Scientist: This site on an AraC family transcriptional regulator from Erwiniaceae sets acidic side chains beside a hydrophobic patch, so a binder has to cover nonpolar surface while accommodating charge.

The target sequence is MDEEQKLILLCGELLEMPALLQRSDEQKIDVVIEYLREYLSVKPQLEMLAQLVGMSNYHLVRFFIRHTGMPPLQYHIQLRLHHTRDLLRKNVHPLDAAIMLGFYDQSHFINAFRKVMGTTPHHYASQVRSGNHKLPVP

The starting minibinder, 73 residues long, is SSAGLSRDQRPLLLLARILRVAGRISEEDYRELVRLVKEKGISKEQFLDAAKRALRRAGNADAFPFLEKAVRQ

Predicted structure:
């Protein structure tokens, strides 16, 4: 079952069950988010995190989507891209920023950055160098 | 302050907090792990040994392989 099918099944279950995310489950998702922020350059190991917080992989993904609006892997990519933007604002070259944040493929990095930020990393970096401080921010 | 935490301390404190939030270690053991990391500056392996003892006391030794992986990455 692919990730999209998992999301559809999770959304269906949330609609059929009362939205009964327990306070402890929300606290567990919060620490997973904090882990993702701490390890921006490391590929997320959701199986490890799920076992540490005492959830199945299925429940971790379900509760994470409930809490954040997106799956954990997508959320991690978003965090990486926002940190990349911050590196570009500090004049780190786009290729170096991509490598620092664990992006494997330049085309994937450029497309992901454009999708989230509304411009390419190169154009973003050039606007920073020109002193344009009104850059796209989510 | 989190600004005063070393590169090695932040991951260990986060792992201790994960175990506490999950109910996998006691509050007393959580506070001891935090003290060891912040005040004693223990190594990753010393943290792992202490956290395993805390997990065992709480009956959660099934978490050992995942904690080992998280500490050593």
């Amino acid at each position: 079952m692919d990730e999209e099918q998992k999301l559809i099944l999770l959304c269906g279950e949330l609609l059929e069950m009362p939205a009964l995310l327990q306070r402890s489950d929300e606290q567990k998702i919060d620490v997973v988010i904090e882990y993702l922020r701490e390890y921006l350059s490391v590929k997320p190991q959701l199986e490890m995190l799920a076992q540490l917080v005492g959830m199945s992989n299925y429940h971790l993904v379900r509760f994470f989507i409930r809490h954040t609006g997106m799956p954990p892997l997508q959320y991690h990519i978003q965090l990486r891209l926002h940190h990349t933007r911050d590196l570009l604002r500090k004049n780190v070259h786009p290729l170096d920023a991509a490598i620092m944040l664990g992006f494997y493929d330049q085309s994937h990095f450029i497309n992901a950055f454009r999708k989230v930020m509304g411009t390419t990393p190169h154009h973003y970096a050039s606007q920073v160098r020109s002193g344009n401080h009104k850059l796209p921010v989510p | 302050s989190s600004a005063g935490l070393s590169r090695d301390q932040r991951p260990l404190l986060l792992l201790a907090r994960i175990l506490r939030v999950a109910g996998r270690i006691s509050e007393e053991d959580y506070r001891e792990l935090v003290r060891l990391v912040k005040e004693k500056g223990i190594s990753k392996e010393q943290f792992l040994d202490a956290a395993k003892r805390a997990l065992r006391r709480a009956g959660n030794a099934d978490a050992f392989p995942f904690l080992e992986k998280a500490v050593r990455q």

How do the two meet?

Colleague: The structures and the verdicts on binding are all computed, not measured. From binder helix 1, Arg10 and Arg17 form salt bridges with target Glu38 and Glu34, respectively. Binder Leu14 lies against target Glu34, Tyr35 and Glu38, Ile18 against target Val31 and Leu52, Val21 against target Gln27 and Lys28, and Ala22 against target Val53. In the following loop, binder Arg24 hydrogen-bonds to the backbone of target Gln51 and Leu52. Phe66, Lys69 and Ala70 of binder helix 4 gather around target Met48, and the binder's terminal Gln73 hydrogen-bonds to target Tyr35 and Gln45.

Scientist: With that design as the reference, what does p.Pro11Arg do in helix 1?

Colleague: The mutant is predicted to bind far better, and it becomes the reference. Proline only grazes target Glu38 and Tyr39. Arginine rests against both, forming a salt bridge with Glu38 and a hydrogen bond to its backbone, while binder Gln73 gains contact with target Val42. A long, positive side chain seems to suit this acidic spot, and removing proline may also steady the helix.

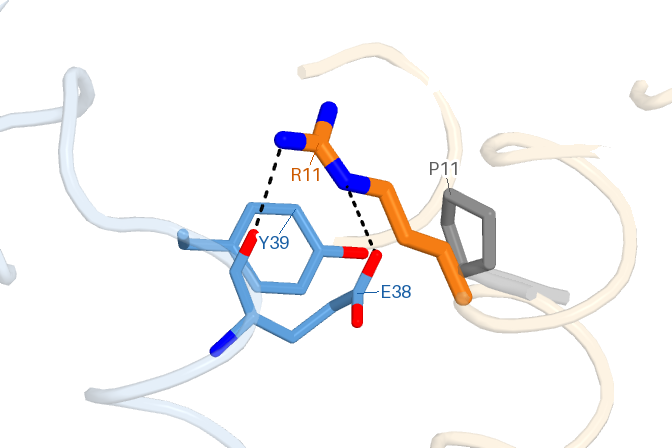
Binder p.Pro11Arg beside target Glu38 and Tyr39, with the old side chain gray, the new one orange and target residues blue. Here and below, any dashes link polar atoms that lie close in one sampled model; the description keeps to bonds found in a majority of the models.

Scientist: What about p.Arg10Lys + p.Arg24Phe + p.Phe66Val?

Colleague: This is expected to be a much weaker binder. It has no reliable modelled position, so only the old contacts guide us. Lysine keeps the charge that pairs with target Glu38, but a phenylalanine side chain cannot replace binder Arg24's hydrogen bonds. Valine offers less surface than binder Phe66 to target Glu47, Met48, Gln51 and Leu52. Their separate effects are unknown.

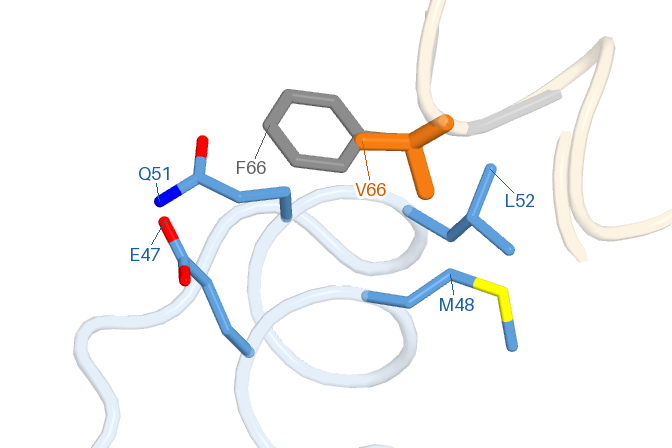
Binder p.Phe66Val, laid onto the reference pose, with target Glu47, Met48, Gln51 and Leu52.

Scientist: And p.Ala22Met + p.Phe66Tyr + p.Gln73Phe?

Colleague: Predicted binding is far worse, and the placement is uncertain. Methionine may crowd target Val53, tyrosine adds a hydroxyl to the ring near target Met48, and phenylalanine gives up the terminal side chain's hydrogen bond to target Tyr35. This mutant cannot tell us which matters.

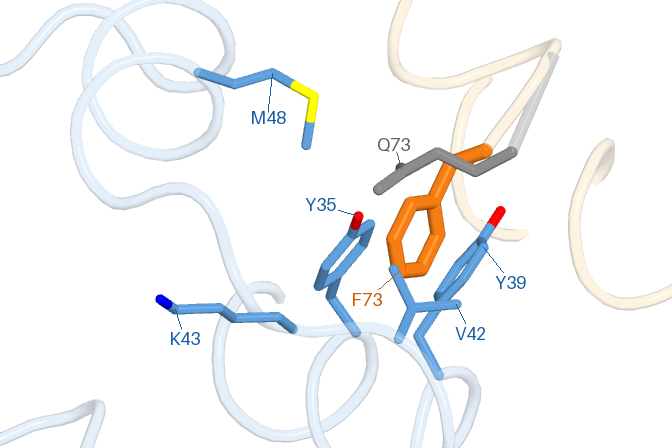
Binder p.Gln73Phe, superimposed on the reference pose, near target Tyr35, Tyr39, Val42 and Met48.

Scientist: How does p.Arg17Asn fare in helix 1?

Colleague: It is predicted to bind much worse. The salt bridge to target Glu34 disappears, and the short, neutral asparagine merely brushes target Val31. Hydrogen bonds from binder Arg24 to the target Leu52 backbone and from binder Gln73 to target Tyr35 also go. Arginine's reach and charge may therefore help seat the wider interface.

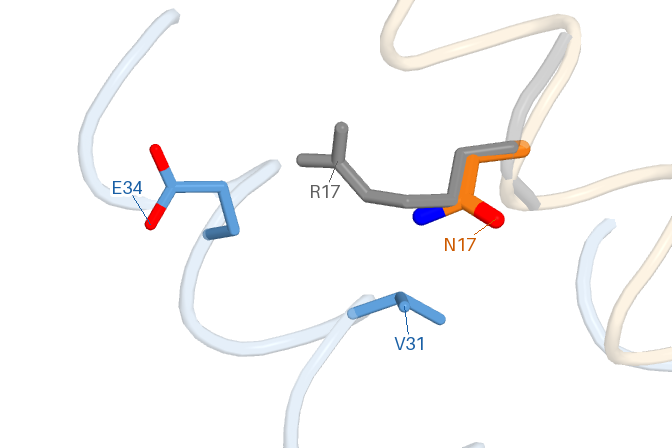
Binder p.Arg17Asn with target Val31 and Glu34.

Scientist: What happens with p.Arg7Lys + p.Leu19Phe + p.Gln73Trp?

Colleague: A far weaker binder is expected, with no dependable model of the complex. In the reference, Arg7 and Leu19 of binder helix 1 only skim target Glu38 and Leu52, respectively. Phenylalanine might disturb the binder's own packing, and tryptophan might not fit where glutamine meets target Tyr35 and Val42, but neither is tested alone.

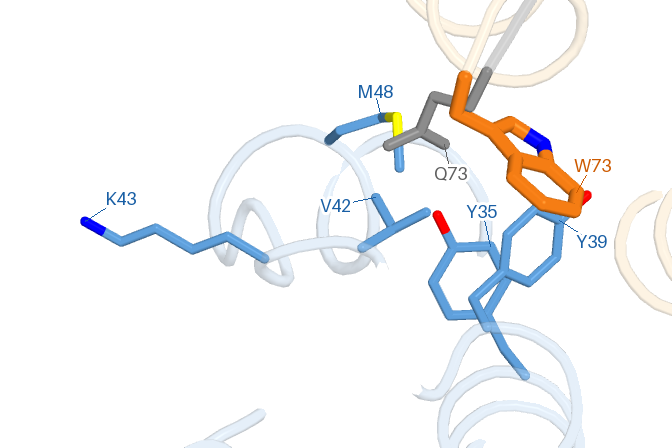
Binder p.Gln73Trp, placed in the reference pose, among target Tyr35, Tyr39, Val42 and Lys43.

Scientist: What if p.Leu14Ala trims a side chain in helix 1?

Colleague: That mutant is predicted to bind worse. Leucine spans target Glu34, Tyr35 and Glu38, whereas alanine reaches only Glu38. The binder shifts, bringing its Ile18, Ala22 and Pro65 against target Glu34, Val31 and Gln51, respectively. Meanwhile target Glu38 loses its salt bridge with binder Arg10, and its backbone hydrogen bond and packing with binder Arg11. Leucine's shape probably helps keep the helix in register.

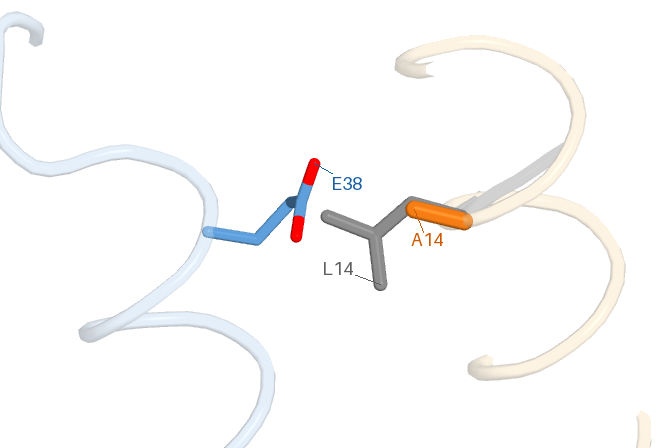
Binder p.Leu14Ala near target Glu38, with the old binder laid onto the new pose.

Scientist: How about p.Arg10Glu + p.Ile18Phe + p.Ala22Asn, all in helix 1?

Colleague: It is expected to be a much weaker binder, and its new contacts cannot be assigned. Glutamate would put a negative charge beside target Glu38, replacing attraction with repulsion. Phenylalanine may be too large for isoleucine's place against target Val31, Tyr35 and Leu52, and asparagine brings polar bulk toward target Val53. Any of these could contribute.

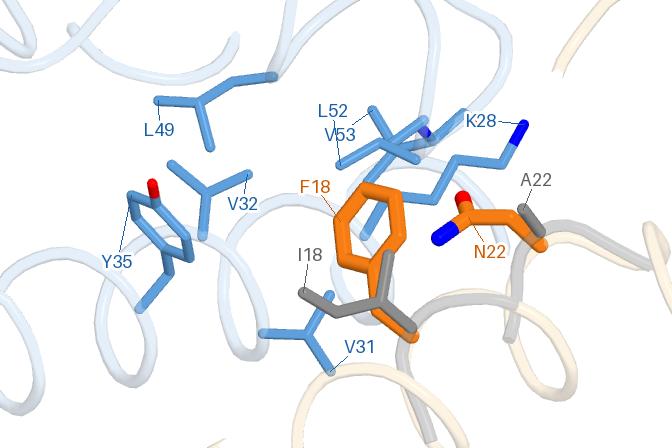
Binder p.Ile18Phe + p.Ala22Asn, overlaid on the reference pose, with target Val31, Tyr35, Leu52 and Val53.

Scientist: What does p.Arg24Tyr do in the loop?

Colleague: Binding is predicted to be far worse, with no clear docking arrangement. Arginine's flexible side chain can donate several hydrogen bonds, which suits the backbone carbonyls of target Gln51 and Leu52. A rigid ring with one hydroxyl presumably cannot reproduce that geometry.

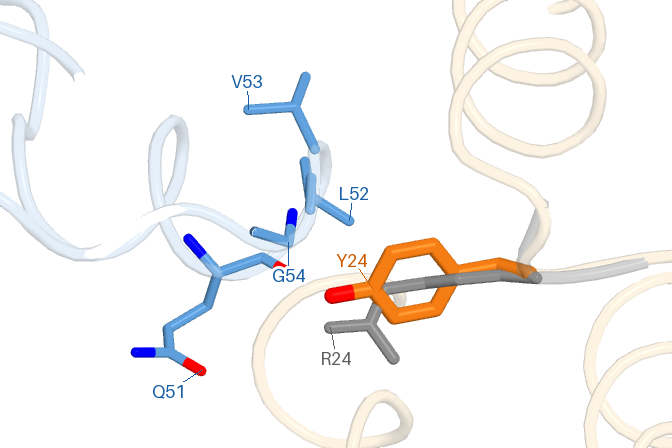
Binder p.Arg24Tyr, set into the reference pose, beside target Gln51, Leu52, Val53 and Gly54.

Scientist: And the combination p.Arg11Asp + p.Leu19Phe + p.Arg24Tyr?

Colleague: It too is predicted to bind much worse, and its position is unresolved. Aspartate would face target Glu38 with a like charge where arginine makes a salt bridge. The loop tyrosine is already damaging alone, so we cannot tell what is added by the charge reversal or by phenylalanine near target Leu52.

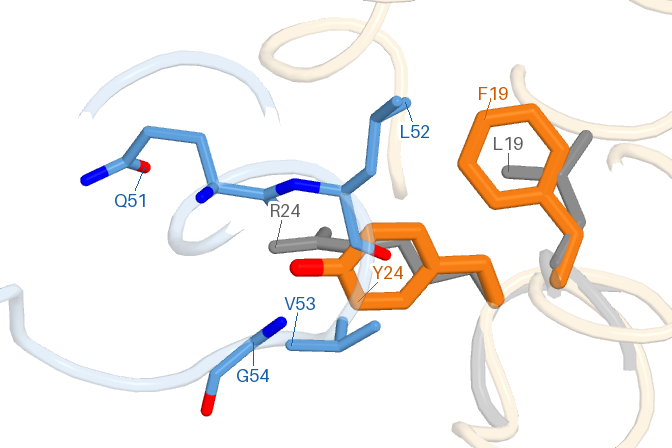
Binder p.Leu19Phe + p.Arg24Tyr, laid onto the reference pose, near target Gln51 through Gly54.

Scientist: What comes of p.Ala22Val, toward the end of helix 1?

Colleague: The prediction is for a far weaker binder, without a trustworthy placement. Alanine's methyl group sits against target Val53. Valine is also nonpolar, but it branches close to the backbone, so the likely explanation is a lack of room.

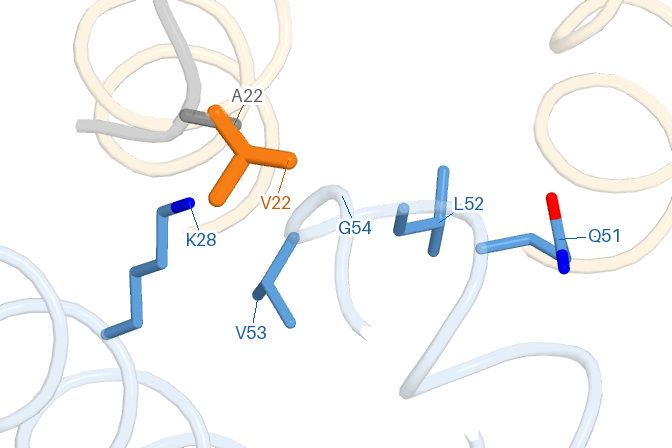
Binder p.Ala22Val, superimposed on the reference pose, with target Lys28, Leu52, Val53 and Gly54.

Scientist: Where does p.Leu14Ala + p.Arg17Tyr + p.Phe66Tyr stand?

Colleague: It is expected to bind far worse, and no convincing complex emerges. It removes the leucine lying against target Tyr35 and the charge that pairs with target Glu34. Single substitutions at both binder positions are unfavorable, so this result says little about the tyrosine in helix 4.

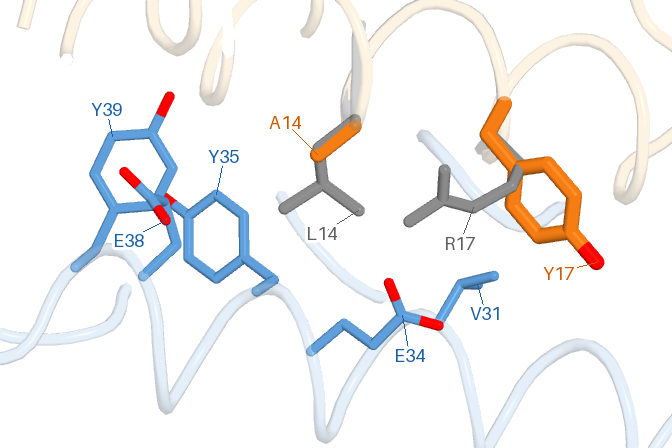
Binder p.Leu14Ala + p.Arg17Tyr, placed in the reference pose, facing target Glu34, Tyr35 and Glu38.

Scientist: What about p.Arg24Trp?

Colleague: This mutant is expected to be a much weaker binder, again of uncertain orientation. Tryptophan has a hydrogen-bond donor, but it is fixed in a bulky ring system. Like tyrosine, it probably cannot approach the backbone of target Gln51 and Leu52 as arginine does.

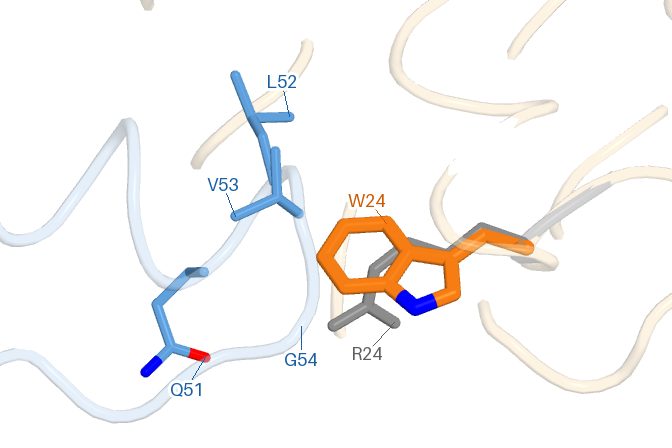
Binder p.Arg24Trp, overlaid on the reference pose, next to target Gln51 through Gly54.

Scientist: How does p.Arg11Lys + p.Phe64Ala + p.Phe66Ala compare?

Colleague: It is predicted to bind far worse, with no settled position. Lysine retains the charge but may not match arginine's contacts with target Glu38 and Tyr39. Losing binder Phe66 removes the ring covering target Met48 and its neighbors. Binder Phe64, also in helix 4, has no consistent target contact, though it might support the fold. These effects cannot be separated.

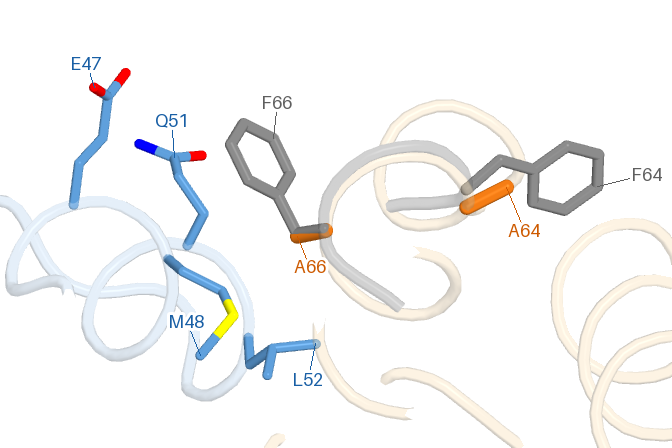
Binder p.Phe64Ala + p.Phe66Ala, set into the reference pose, with target Glu47, Met48, Gln51 and Leu52.

Scientist: And p.Gln73Met at the binder's tail?

Colleague: A weaker binder is expected. Methionine keeps the contact with target Val42 and adds target Tyr39 and Met48, but loses the hydrogen bond to target Tyr35. The extra nonpolar contact apparently does not repay that loss.

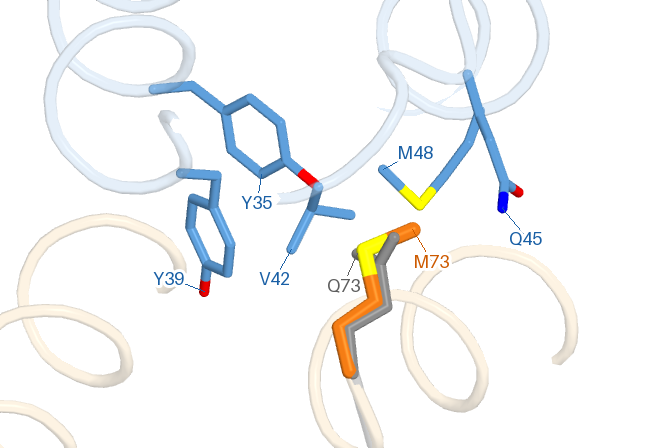
Binder p.Gln73Met near target Tyr35, Tyr39, Val42 and Met48, with the old binder laid onto the new pose.

Scientist: What is the result of p.Arg11Phe + p.Leu19Trp + p.Gln73Tyr?

Colleague: Modelled binding is much worse, and the complex is too uncertain to read. Phenylalanine cannot form a salt bridge with target Glu38, tryptophan adds bulk near target Leu52, and tyrosine replaces the amide bonded to target Tyr35. Each is a plausible contributor.

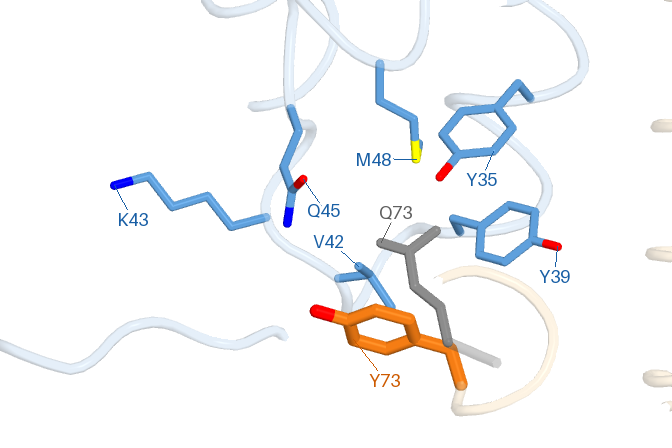
Binder p.Gln73Tyr, superimposed on the reference pose, among target Tyr35, Tyr39, Val42 and Gln45.

Scientist: How does p.Leu14Met turn out?

Colleague: It is predicted to bind far worse. Methionine keeps leucine's contacts with target Glu34, Tyr35 and Glu38 and adds target Tyr39, which also gains a hydrogen bond with the backbone of binder Ala70. Binder Val21 loses contact with target Lys28. These changes do not explain so large a drop, although methionine's greater flexibility may carry a cost.

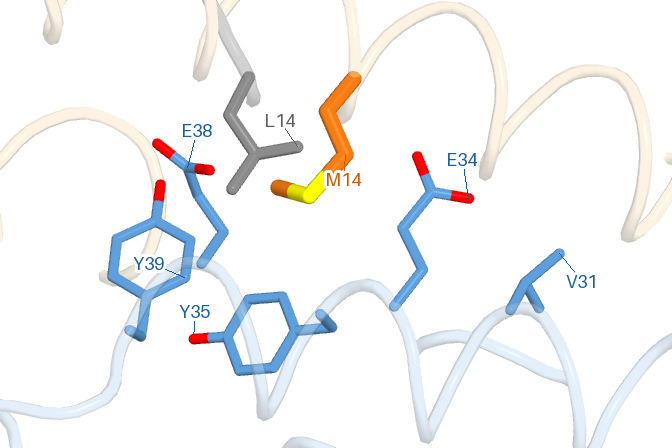
Binder p.Leu14Met with target Val31, Glu34, Tyr35, Glu38 and Tyr39.

Scientist: What about p.Ala22Gly + p.Phe64Met + p.Phe66Tyr?

Colleague: This is expected to be a stronger binder, and it becomes the reference. Where alanine presses on target Val53, binder Gly22 lightly touches target Lys28, Leu52, Val53 and Gly54. Binder Tyr66 stays against target Glu47, Met48 and Gln51, gives up Leu52 and gains a hydrogen bond to Glu47. Binder Met64, like the phenylalanine before it, makes no lasting target contact. Binder Leu19 now settles against target Leu52, while binder Arg24 loses its hydrogen bond to that residue's backbone and gains contact with target Gly54.

Glycine may allow a closer approach, and tyrosine's hydroxyl suits an acidic neighbor, but no substitution can take the credit alone. Tyr66 also appears in two mutants predicted to bind far worse, possibly because of the accompanying substitutions.

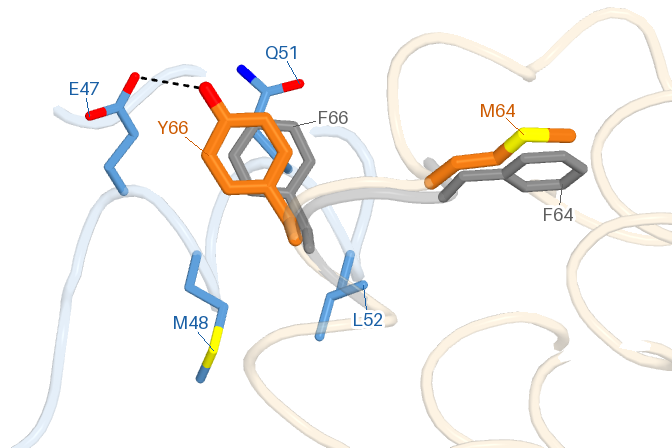
Binder p.Phe64Met + p.Phe66Tyr with target Glu47, Met48, Gln51 and Leu52.

Scientist: Which design is best overall?

Colleague: The one carrying p.Pro11Arg + p.Ala22Gly + p.Phe64Met + p.Phe66Tyr. It is predicted to bind far better than the start, and its interface is modelled with confidence.

Its sequence is SSAGLSRDQRRLLLLARILRVGGRISEEDYRELVRLVKEKGISKEQFLDAAKRALRRAGNADAMPYLEKAVRQ

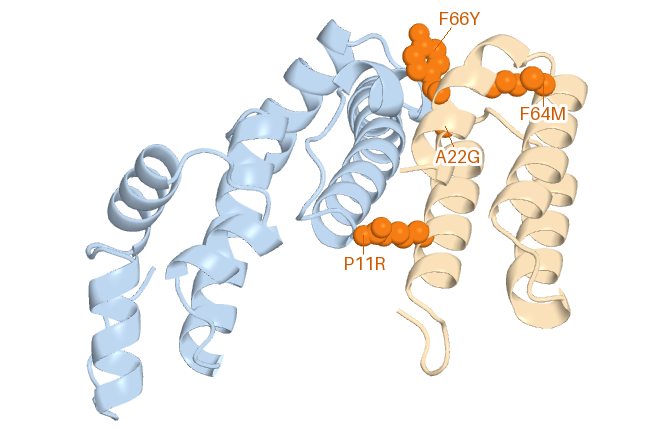
The whole final complex, with the target pale blue, the binder pale orange and side chains that differ from the start as orange spheres.

Scientist: So what does this target want from a binder?

Colleague: The predictions favor arginines at binder positions 10, 11 and 17, facing target Glu38 and Glu34, with single substitutions supporting 11 and 17. Beside them, binder Leu14, Ile18, Leu19 and Val21 supply nonpolar surface for the patch around target Val31, Tyr35 and Leu52. Binder Arg24 and Gln73 provide hydrogen bonds to the target Gln51 backbone and target Tyr35, respectively. A very small residue is favored at binder position 22, as is an aromatic ring at 66 over target Met48, though the evidence for glycine and for that ring comes only from combinations.

The predictions argue against aromatic rings at binder position 24, added bulk at 22, alanine or methionine at 14, and trading the amide at 73 for a hydrophobic side chain. They also favor keeping the positive charge opposite target Glu34 and, more tentatively, keeping acidic residues away from target Glu38.